# Mutating a minibinder against a SufE family protein

The target is a SufE family protein from Actinomycetota, or possibly one domain of it. SufE proteins carry sulfur for the assembly of iron-sulfur clusters.

Target sequence: MNLRATEIAEDFNFLPEKDRLQLLLEFSENLPPLDPKYGEHPELLERVEECQSPVFIAVDGTADQIRLHFSAPQEAPTTRGFASVLHSALDGLSAQEILDTSDDFPSALGLDKLISPLRVRGMRGMLARIKRKTRELNS

The starting design, a 77-residue minibinder: DELEEDFELVFAQLARLAESGDARMAVELFREYLEDYPDEFPTIARVLARQIEESAGDPERREFLRGLARILRRAAQ

The predicted pose of the binder on its target:
Amino acid sequence: MNLRATEIAEDFNFLPEKDRLQLLLEFSENLPPLDPKYGEHPELLERVEECQSPVFIAVDGTADQIRLHFSAPQEAPTTRGFASVLHSALDGLSAQEILDTSDDFPSALGLDKLISPLRVRGMRGMLARIKRKTRELNS
Amino acid sequence: DELEEDFELVFAQLARLAESGDARMAVELFREYLEDYPDEFPTIARVLARQIEESAGDPERREFLRGLARILRRAAQ
Repeated sequence: MNLRATEIAEDFNFLPEKDRLQLLLEFSENLPPLDPKYGEHPELLERVEECQSPVFIAVDGTADQIRLHFSAPQEAPTTRGFASVLHSALDGLSAQEILDTSDDFPSALGLDKLISPLRVRGMRGMLARIKRKTRELNS
Repeated sequence: DELEEDFELVFAQLARLAESGDARMAVELFREYLEDYPDEFPTIARVLARQIEESAGDPERREFLRGLARILRRAAQ
């Protein structure tokens, strides 16, 4: 698992469980705004069907520097938080680094007592789609 | 059981978030829980009722928890 993903998982697990939701919400509030080109062209976004909330992604850039773009609603803070964690862990990495990220990264955050399994599966779905789009971009 | 203990942990954190000025986010997290646990409303109600009773010395926390109970009640209709 790449160094940024490992450090983020360590940050969550360093905190007592009672403080981990606060960290997730900080990620949620810091999700970068969508690049204006996707605001004008929402058809370029792909919905993550695994998520209960309407989450959309796009992947662009080059094989050496992948860029990740997310749209997630304000009323879904867990989903936004997970998208933001994935952005922080993966944005700007090479395609190979993204593909080498463990599929178990969402579980490594230590949120299983705080977040329903349904929401954690949604994050796994987001990661899987990021990897698929990354492969498609670099094929 | 384990799920009830998990709800206690989470709802106490939601009350803390509300006290620190993040009440809107705490409510949105609670709504996510109701969406995710549609078969557990009786358990959620029991946990909230217990926490409301335990918060008698903290009117702000009690008011917030009563607000969550009202949201649960509307969602159950």

The site spans three stretches of the target, each part loop and part helix: E17 to E29, E75 to T79, and K113 to R119. The binder faces them with its first two helices. All structures and binding effects here are model predictions, untested by any assay.

## Round 1: L9D/Q13F

What happens when helix 1 trades a leucine for an acid and a glutamine for an aromatic ring?

Result: Predicted affinity is much lower. Binder L9 rests against target K18 and L114, whereas D9 finds no lasting partner. F13 reaches target L21, Q22 and L25 but cannot make Q13's hydrogen bond to the target's E17 backbone. Binder R16 and L17 also lose contacts. Either mutation could be responsible.

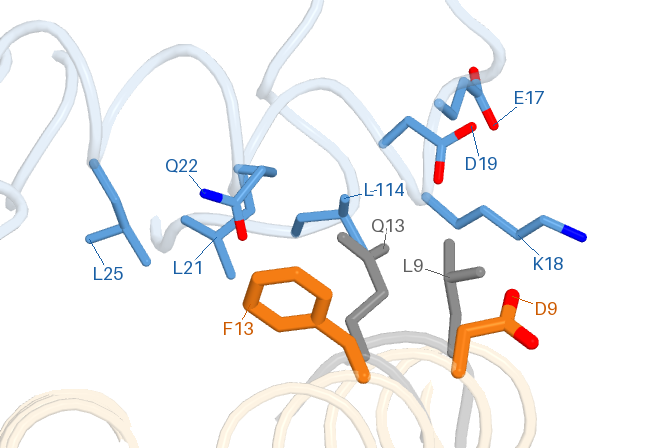
L9D/Q13F near target E17, K18, L21 and L114, with old side chains gray, new ones orange and target residues blue. These views use one predicted model apiece and draw its polar contacts as dashes; the text goes by what most predictions agree on, which may be fewer bonds.

## Round 2: Y33S

Can a small serine stand in for a tyrosine on helix 2?

Result: The variant underperforms in silico. Binder Y33 hydrogen-bonds to the backbone of target L114, while S33 makes no consistent contact. Both carry a hydroxyl, but serine is probably too short to deliver it.

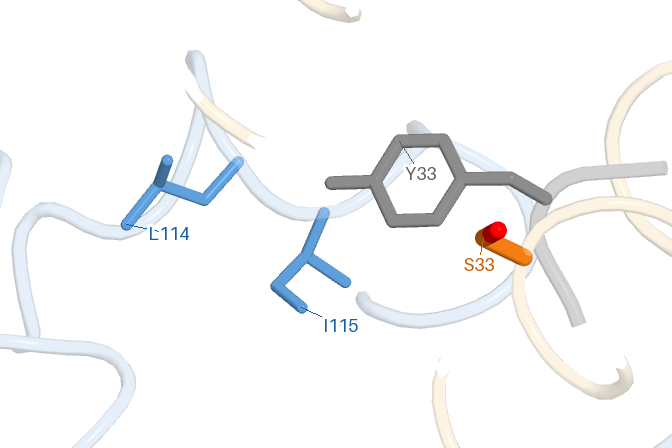
Y33S with target L114 and I115.

## Round 3: D6N

Does it matter if an aspartate early in helix 1 becomes a neutral amide?

Result: D6N is computed to be favorable, and the variant becomes the best design so far. Both side chains lie against target K113. The contacts do not explain the gain, and charge alone would favor an acid beside a lysine.

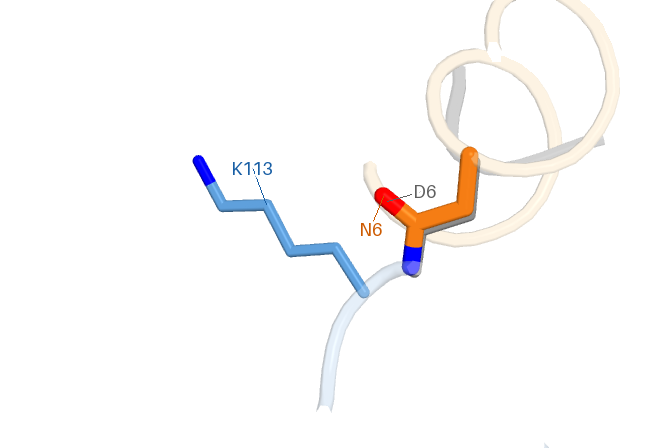
D6N beside target K113.

## Round 4: L9Y/E35K

How does the binder fare with a larger residue on helix 1 and a reversed charge on helix 2?

Result: The pair is predicted to be very damaging. Binder Y9 keeps target L114 but touches K113 in place of K18. Binder E35 forms a salt bridge with target R119, whereas K35 only grazes target Q52. Binder E32 gains hydrogen bonds, but Q13 and L17 lose contacts. The broken charge pair is a plausible cause, though neither mutation is tested alone.

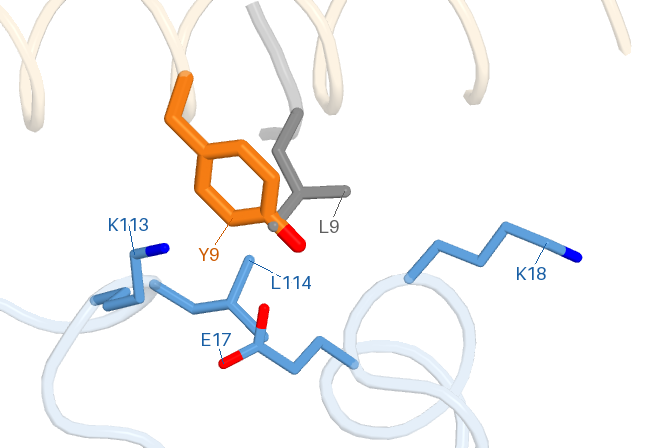
L9Y among target E17, K18, K113 and L114.

## Round 5: V10L/R16N

What if helix 1 takes a longer hydrophobic residue and gives up an arginine?

Result: This variant underperforms badly in silico. Binder V10 sits against target L114, yet the larger L10 only brushes L114 and L21. Binder R16's faint contacts with target K18 and D19 vanish with N16. Binder Q13 and L17 lose contacts too, suggesting that helix 1 seats less well, through either mutation or both.

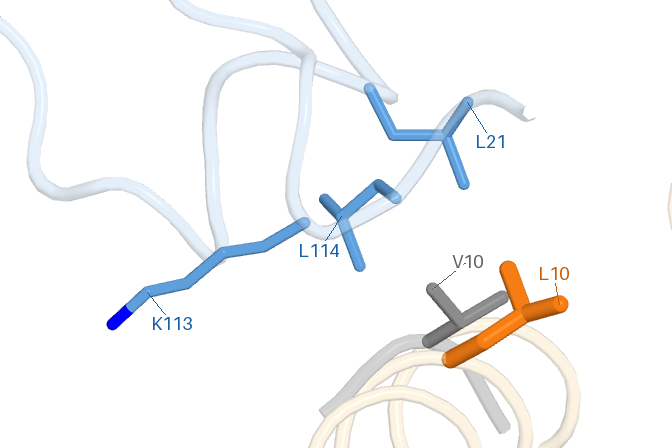
V10L near target L21, K113 and L114.

## Round 6: R24D

Does turning this helix 2 arginine into an acid make a difference?

Result: The mutation is predicted to be tolerated, with essentially no change, and is not carried forward. Neither side chain engages the target, which probably explains why the charge matters so little.

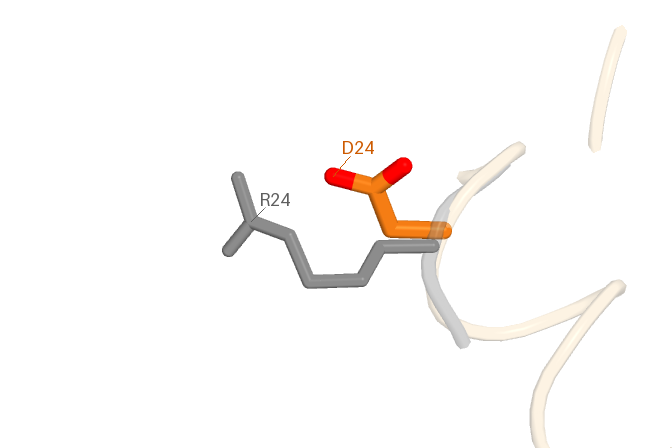
R24D, with no target residue close enough to be drawn.

## Round 7: E28D

What does shortening a helix 2 glutamate by one carbon do?

Result: Predicted affinity is about the same, and E28 stays. Both acids lie against target E75 and P77, so the shorter one appears sufficient. Binder L17 loses touch with target Q22 at no evident cost.

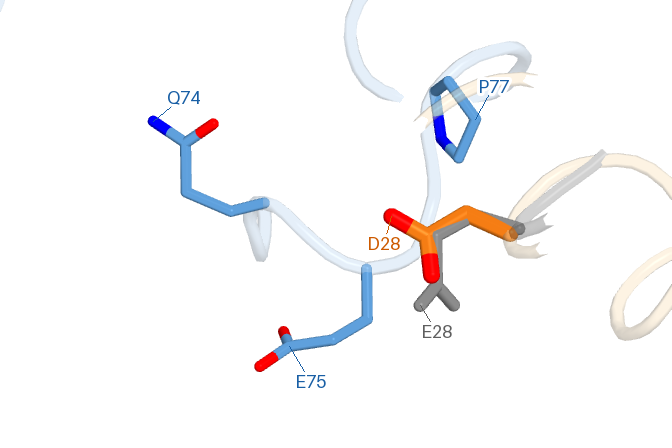
E28D beside target Q74, E75 and P77.

## Round 8: E28V

And if the same glutamate becomes a branched, nonpolar valine?

Result: E28V is computed to be unfavorable. Binder V28 still meets target E75 and P77, and the contact lost between binder L17 and target Q22 also goes in the tolerated E28D. Contacts therefore do not explain the drop. The position may prefer a polar side chain.

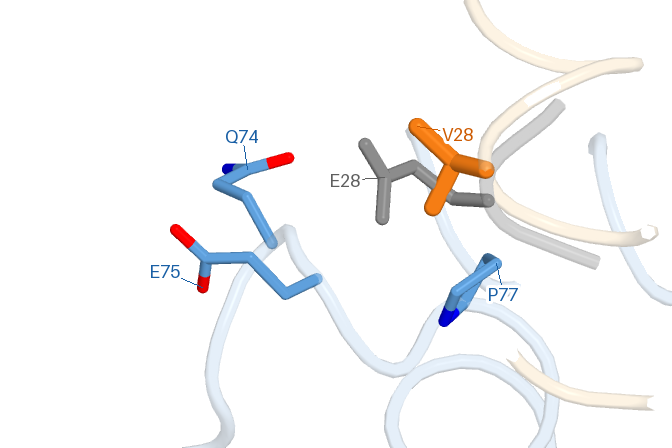
E28V beside target Q74, E75 and P77.

## Round 9: Y33Q/D36N

Can two amides replace a tyrosine and an aspartate on helix 2?

Result: Predicted affinity is far lower, and the model cannot place the binder reliably. The pair removes Y33, with its bond to the target's L114 backbone, and D36, which hydrogen-bonds to target S116 and forms a salt bridge with R119. Asparagine lacks the charge for that bridge, but round 2 suggests that losing the tyrosine could also contribute.

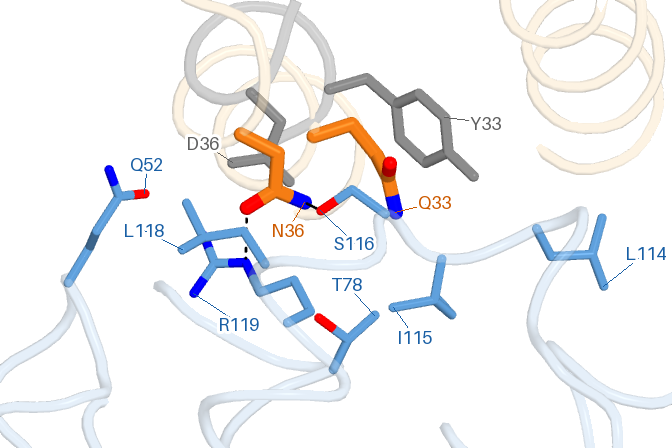
Y33Q/D36N near target L114, S116 and R119.

## Round 10: E28F

How does a phenylalanine do at binder position 28?

Result: It is predicted to be severely damaging, leaving no trustworthy binding mode. The ring may be too bulky for the spot E28 occupies beside target E75 and P77. Like valine, it also removes a polar group.

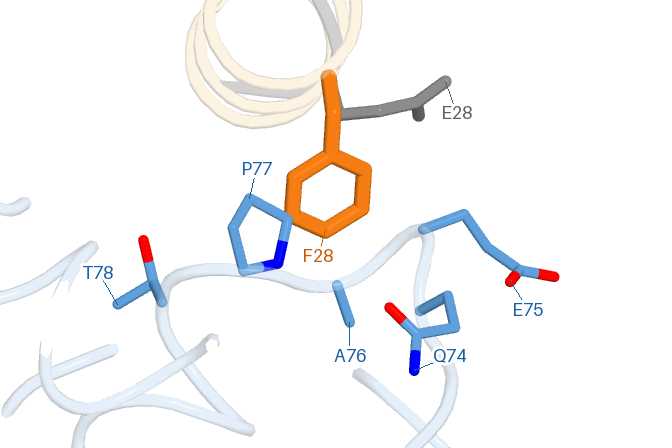
E28F laid onto the earlier design's pose, near target E75, A76 and P77.

## Round 11: N6E

What comes of a longer, acidic side chain at binder position 6?

Result: The variant underperforms by a wide margin in silico, and its placement is uncertain. Binder N6 touches target K113, and glutamate might seem a natural partner for that lysine. Yet both acids tried here trail asparagine, suggesting a preference for a short, neutral residue that the contacts leave unexplained.

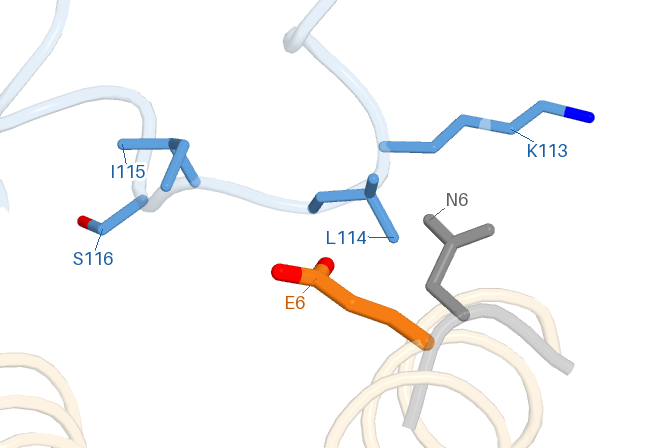
N6E near target K113, L114 and S116.

## Round 12: D36E

Is one extra carbon noticeable when this helix 2 residue keeps its charge?

Result: D36E is computed to be strongly unfavorable, and no dependable complex emerges. Binder D36 engages target S116 and R119 together. A longer side chain probably carries the carboxylate out of register, so charge alone seems insufficient.

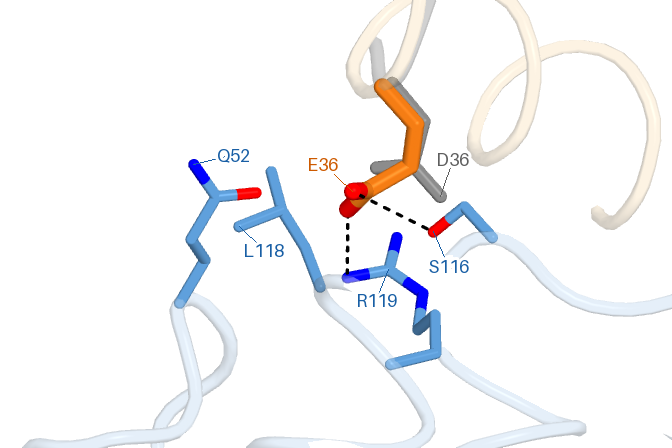
D36E with target Q52, S116, L118 and R119.

## Round 13: Q13E/E32K

What follows from adding an acid to helix 1 while turning one on helix 2 into a lysine?

Result: Predicted affinity is drastically lower, with the binder's position unresolved. Binder Q13 hydrogen-bonds to the backbone of target E17 and L21, and glutamate lacks its donor group. Binder E32 bonds to target T78 and pairs with R119, which would be expected to repel a lysine. This round cannot separate the two effects.

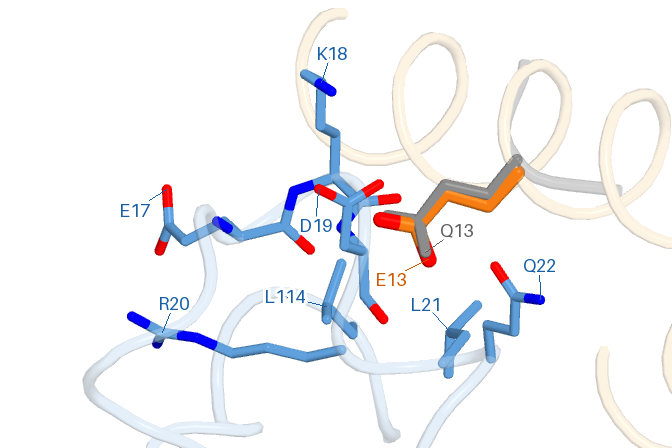
Q13E laid onto the earlier design's pose, near target E17, K18 and L21.

## Round 14: N6D/E28L

How does the original aspartate at position 6 combine with a leucine at 28?

Result: The combination underperforms in silico. Binder position 6 still touches target K113, and position 28 still touches target E75 and P77. Undoing the favorable D6N could account for the decline, so leucine's own effect is unclear.

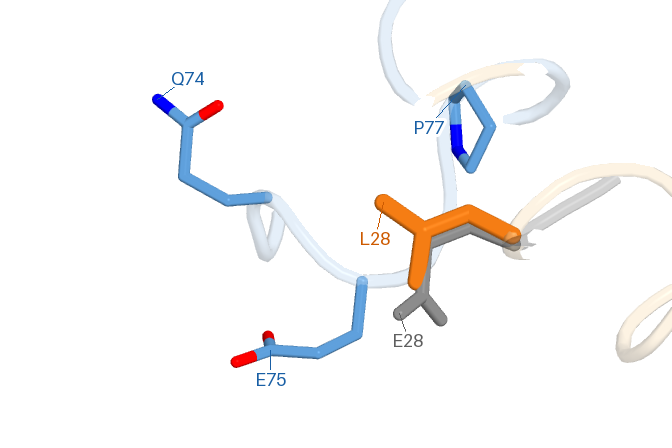
E28L beside target Q74, E75 and P77.

## Round 15: D22K/M25S

What happens when the start of helix 2 reverses a charge and swaps methionine for serine?

Result: Predicted affinity is higher, and both mutations join D6N in the best design so far. Binder D22 sits near the similarly charged target E29, whereas K22 forms a salt bridge with it. Binder S25 keeps the methionine's contact with target L25 but not with P77. Turning repulsion into attraction is an appealing explanation, although neither mutation is isolated.

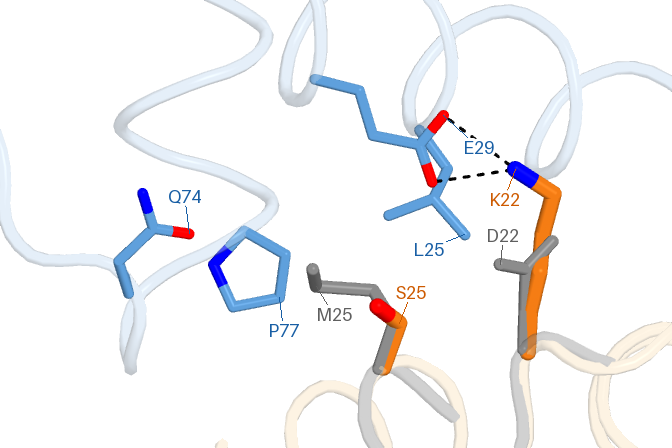
D22K/M25S near target L25, E29 and P77.

## Round 16: L29M

Does exchanging a branched leucine for a flexible methionine change anything in mid-helix 2?

Result: L29M is predicted to be advantageous and enters the best design so far. In the preceding design, binder L29 touches only target P77, while M29 reaches both P77 and target L25. Its longer chain probably fills this hydrophobic patch better. Binder E32 leaves P77 but gains hydrogen bonds with target T79 and R119, and binder R16 loses a salt bridge to target D19.

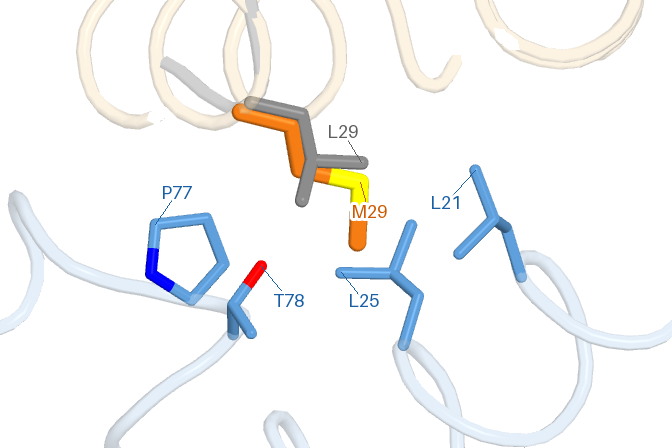
L29M among target L21, L25, P77 and T78.

## Round 17: S20R

What does a long arginine do in place of the serine at the end of helix 1?

Result: The mutation is computed to be neutral, so S20 remains. The serine has no regular partner, while binder R20 leans on target Q22 and hydrogen-bonds to it. Binder E32 also adds a bond to target T79. Extra contacts need not raise predicted affinity, perhaps because holding a flexible side chain still has a cost.

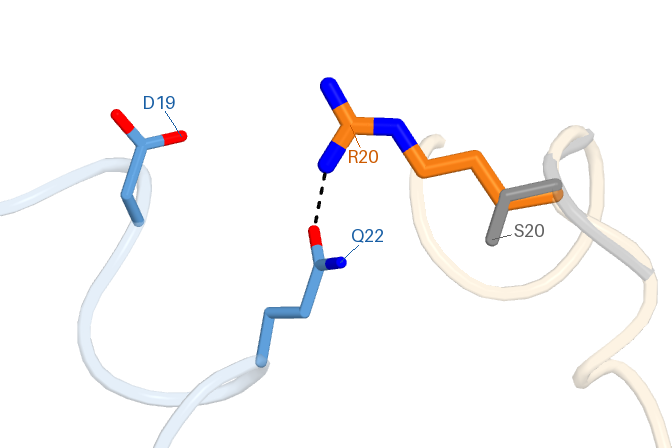
S20R near target D19 and Q22.

## Round 18: M29N

Can binder position 29 take a short, polar asparagine?

Result: The variant underperforms heavily in silico. Where M29 spans target L25 and P77, N29 only skims target L21, P77 and T78. Binder K22 and S25 also come away from target L25. With methionine ahead of leucine and asparagine far behind, the patch seems to reward hydrophobic reach.

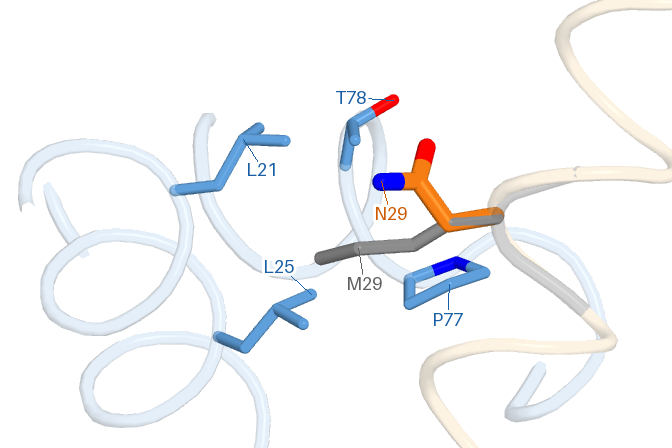
M29N among target L21, L25, P77 and T78.

## Round 19: E32K

What does this helix 2 charge reversal do on its own?

Result: E32K is predicted to be highly damaging, and the model finds no convincing placement. Binder E32 nestles against target A76, hydrogen-bonds to T78 and the T79 backbone, and forms a salt bridge with R119. Lysine cannot accept those hydrogen bonds and would put like charges together. This mutation could by itself explain round 13, leaving Q13E's effect unknown.

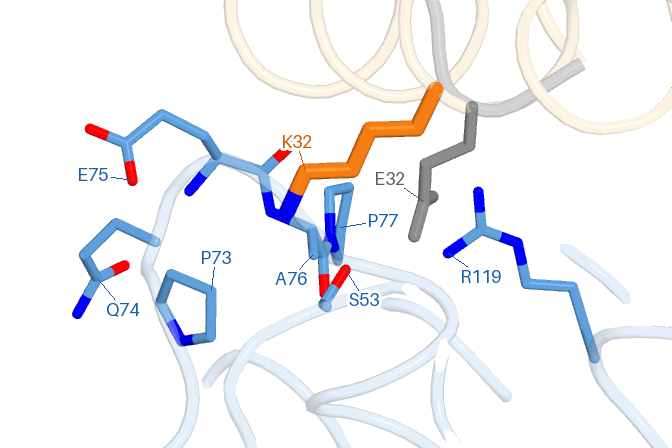
E32K laid onto the earlier design's pose, near target A76, P77 and R119.

## The best design overall

The best design comes from round 16 and carries D6N/D22K/M25S/L29M. Its predicted affinity is much higher than the starting design's, and its interface is modelled with confidence.

Final sequence: DELEENFELVFAQLARLAESGKARSAVEMFREYLEDYPDEFPTIARVLARQIEESAGDPERREFLRGLARILRRAAQ

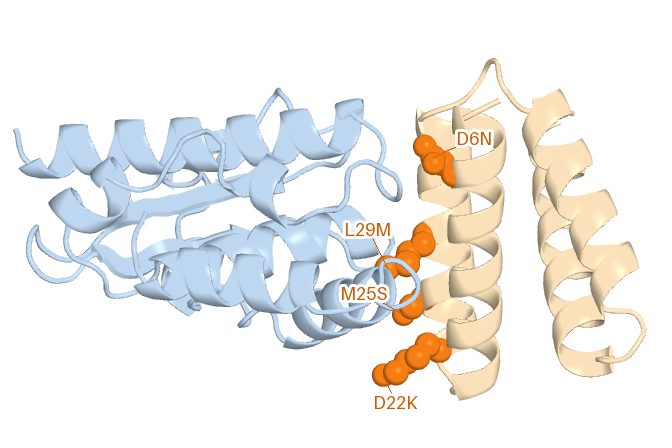
The final complex, with the target pale blue, the binder pale orange and side chains that differ from the start as orange spheres.

## What this target wants

The predictions favor acids around target R119: glutamate at binder position 32, which also bonds to target T78 and T79, and the short aspartate at 36, which also holds target S116. Binder E35 joins them, though it is changed only alongside another mutation. Tyrosine at 33 supplies the reach to the target's L114 backbone.

Across target L25 and P77, the model prefers a long, hydrophobic methionine at binder position 29. Lysine at 22, facing target E29, is favored together with serine at 25.

On helix 1, asparagine is preferred at position 6. Binder L9 and V10 cover target L114, while Q13 and R16 bond to backbone around target E17 and K18. Keeping these four looks prudent, though the evidence comes from paired mutations.

The predictions argue against lysine at binder position 32, a longer acid at 36, serine at 33, asparagine at 29, acids at 6, and valine or phenylalanine at 28, where either acid serves. Positions 20 and 24 accept the mutations tried, without computed benefit.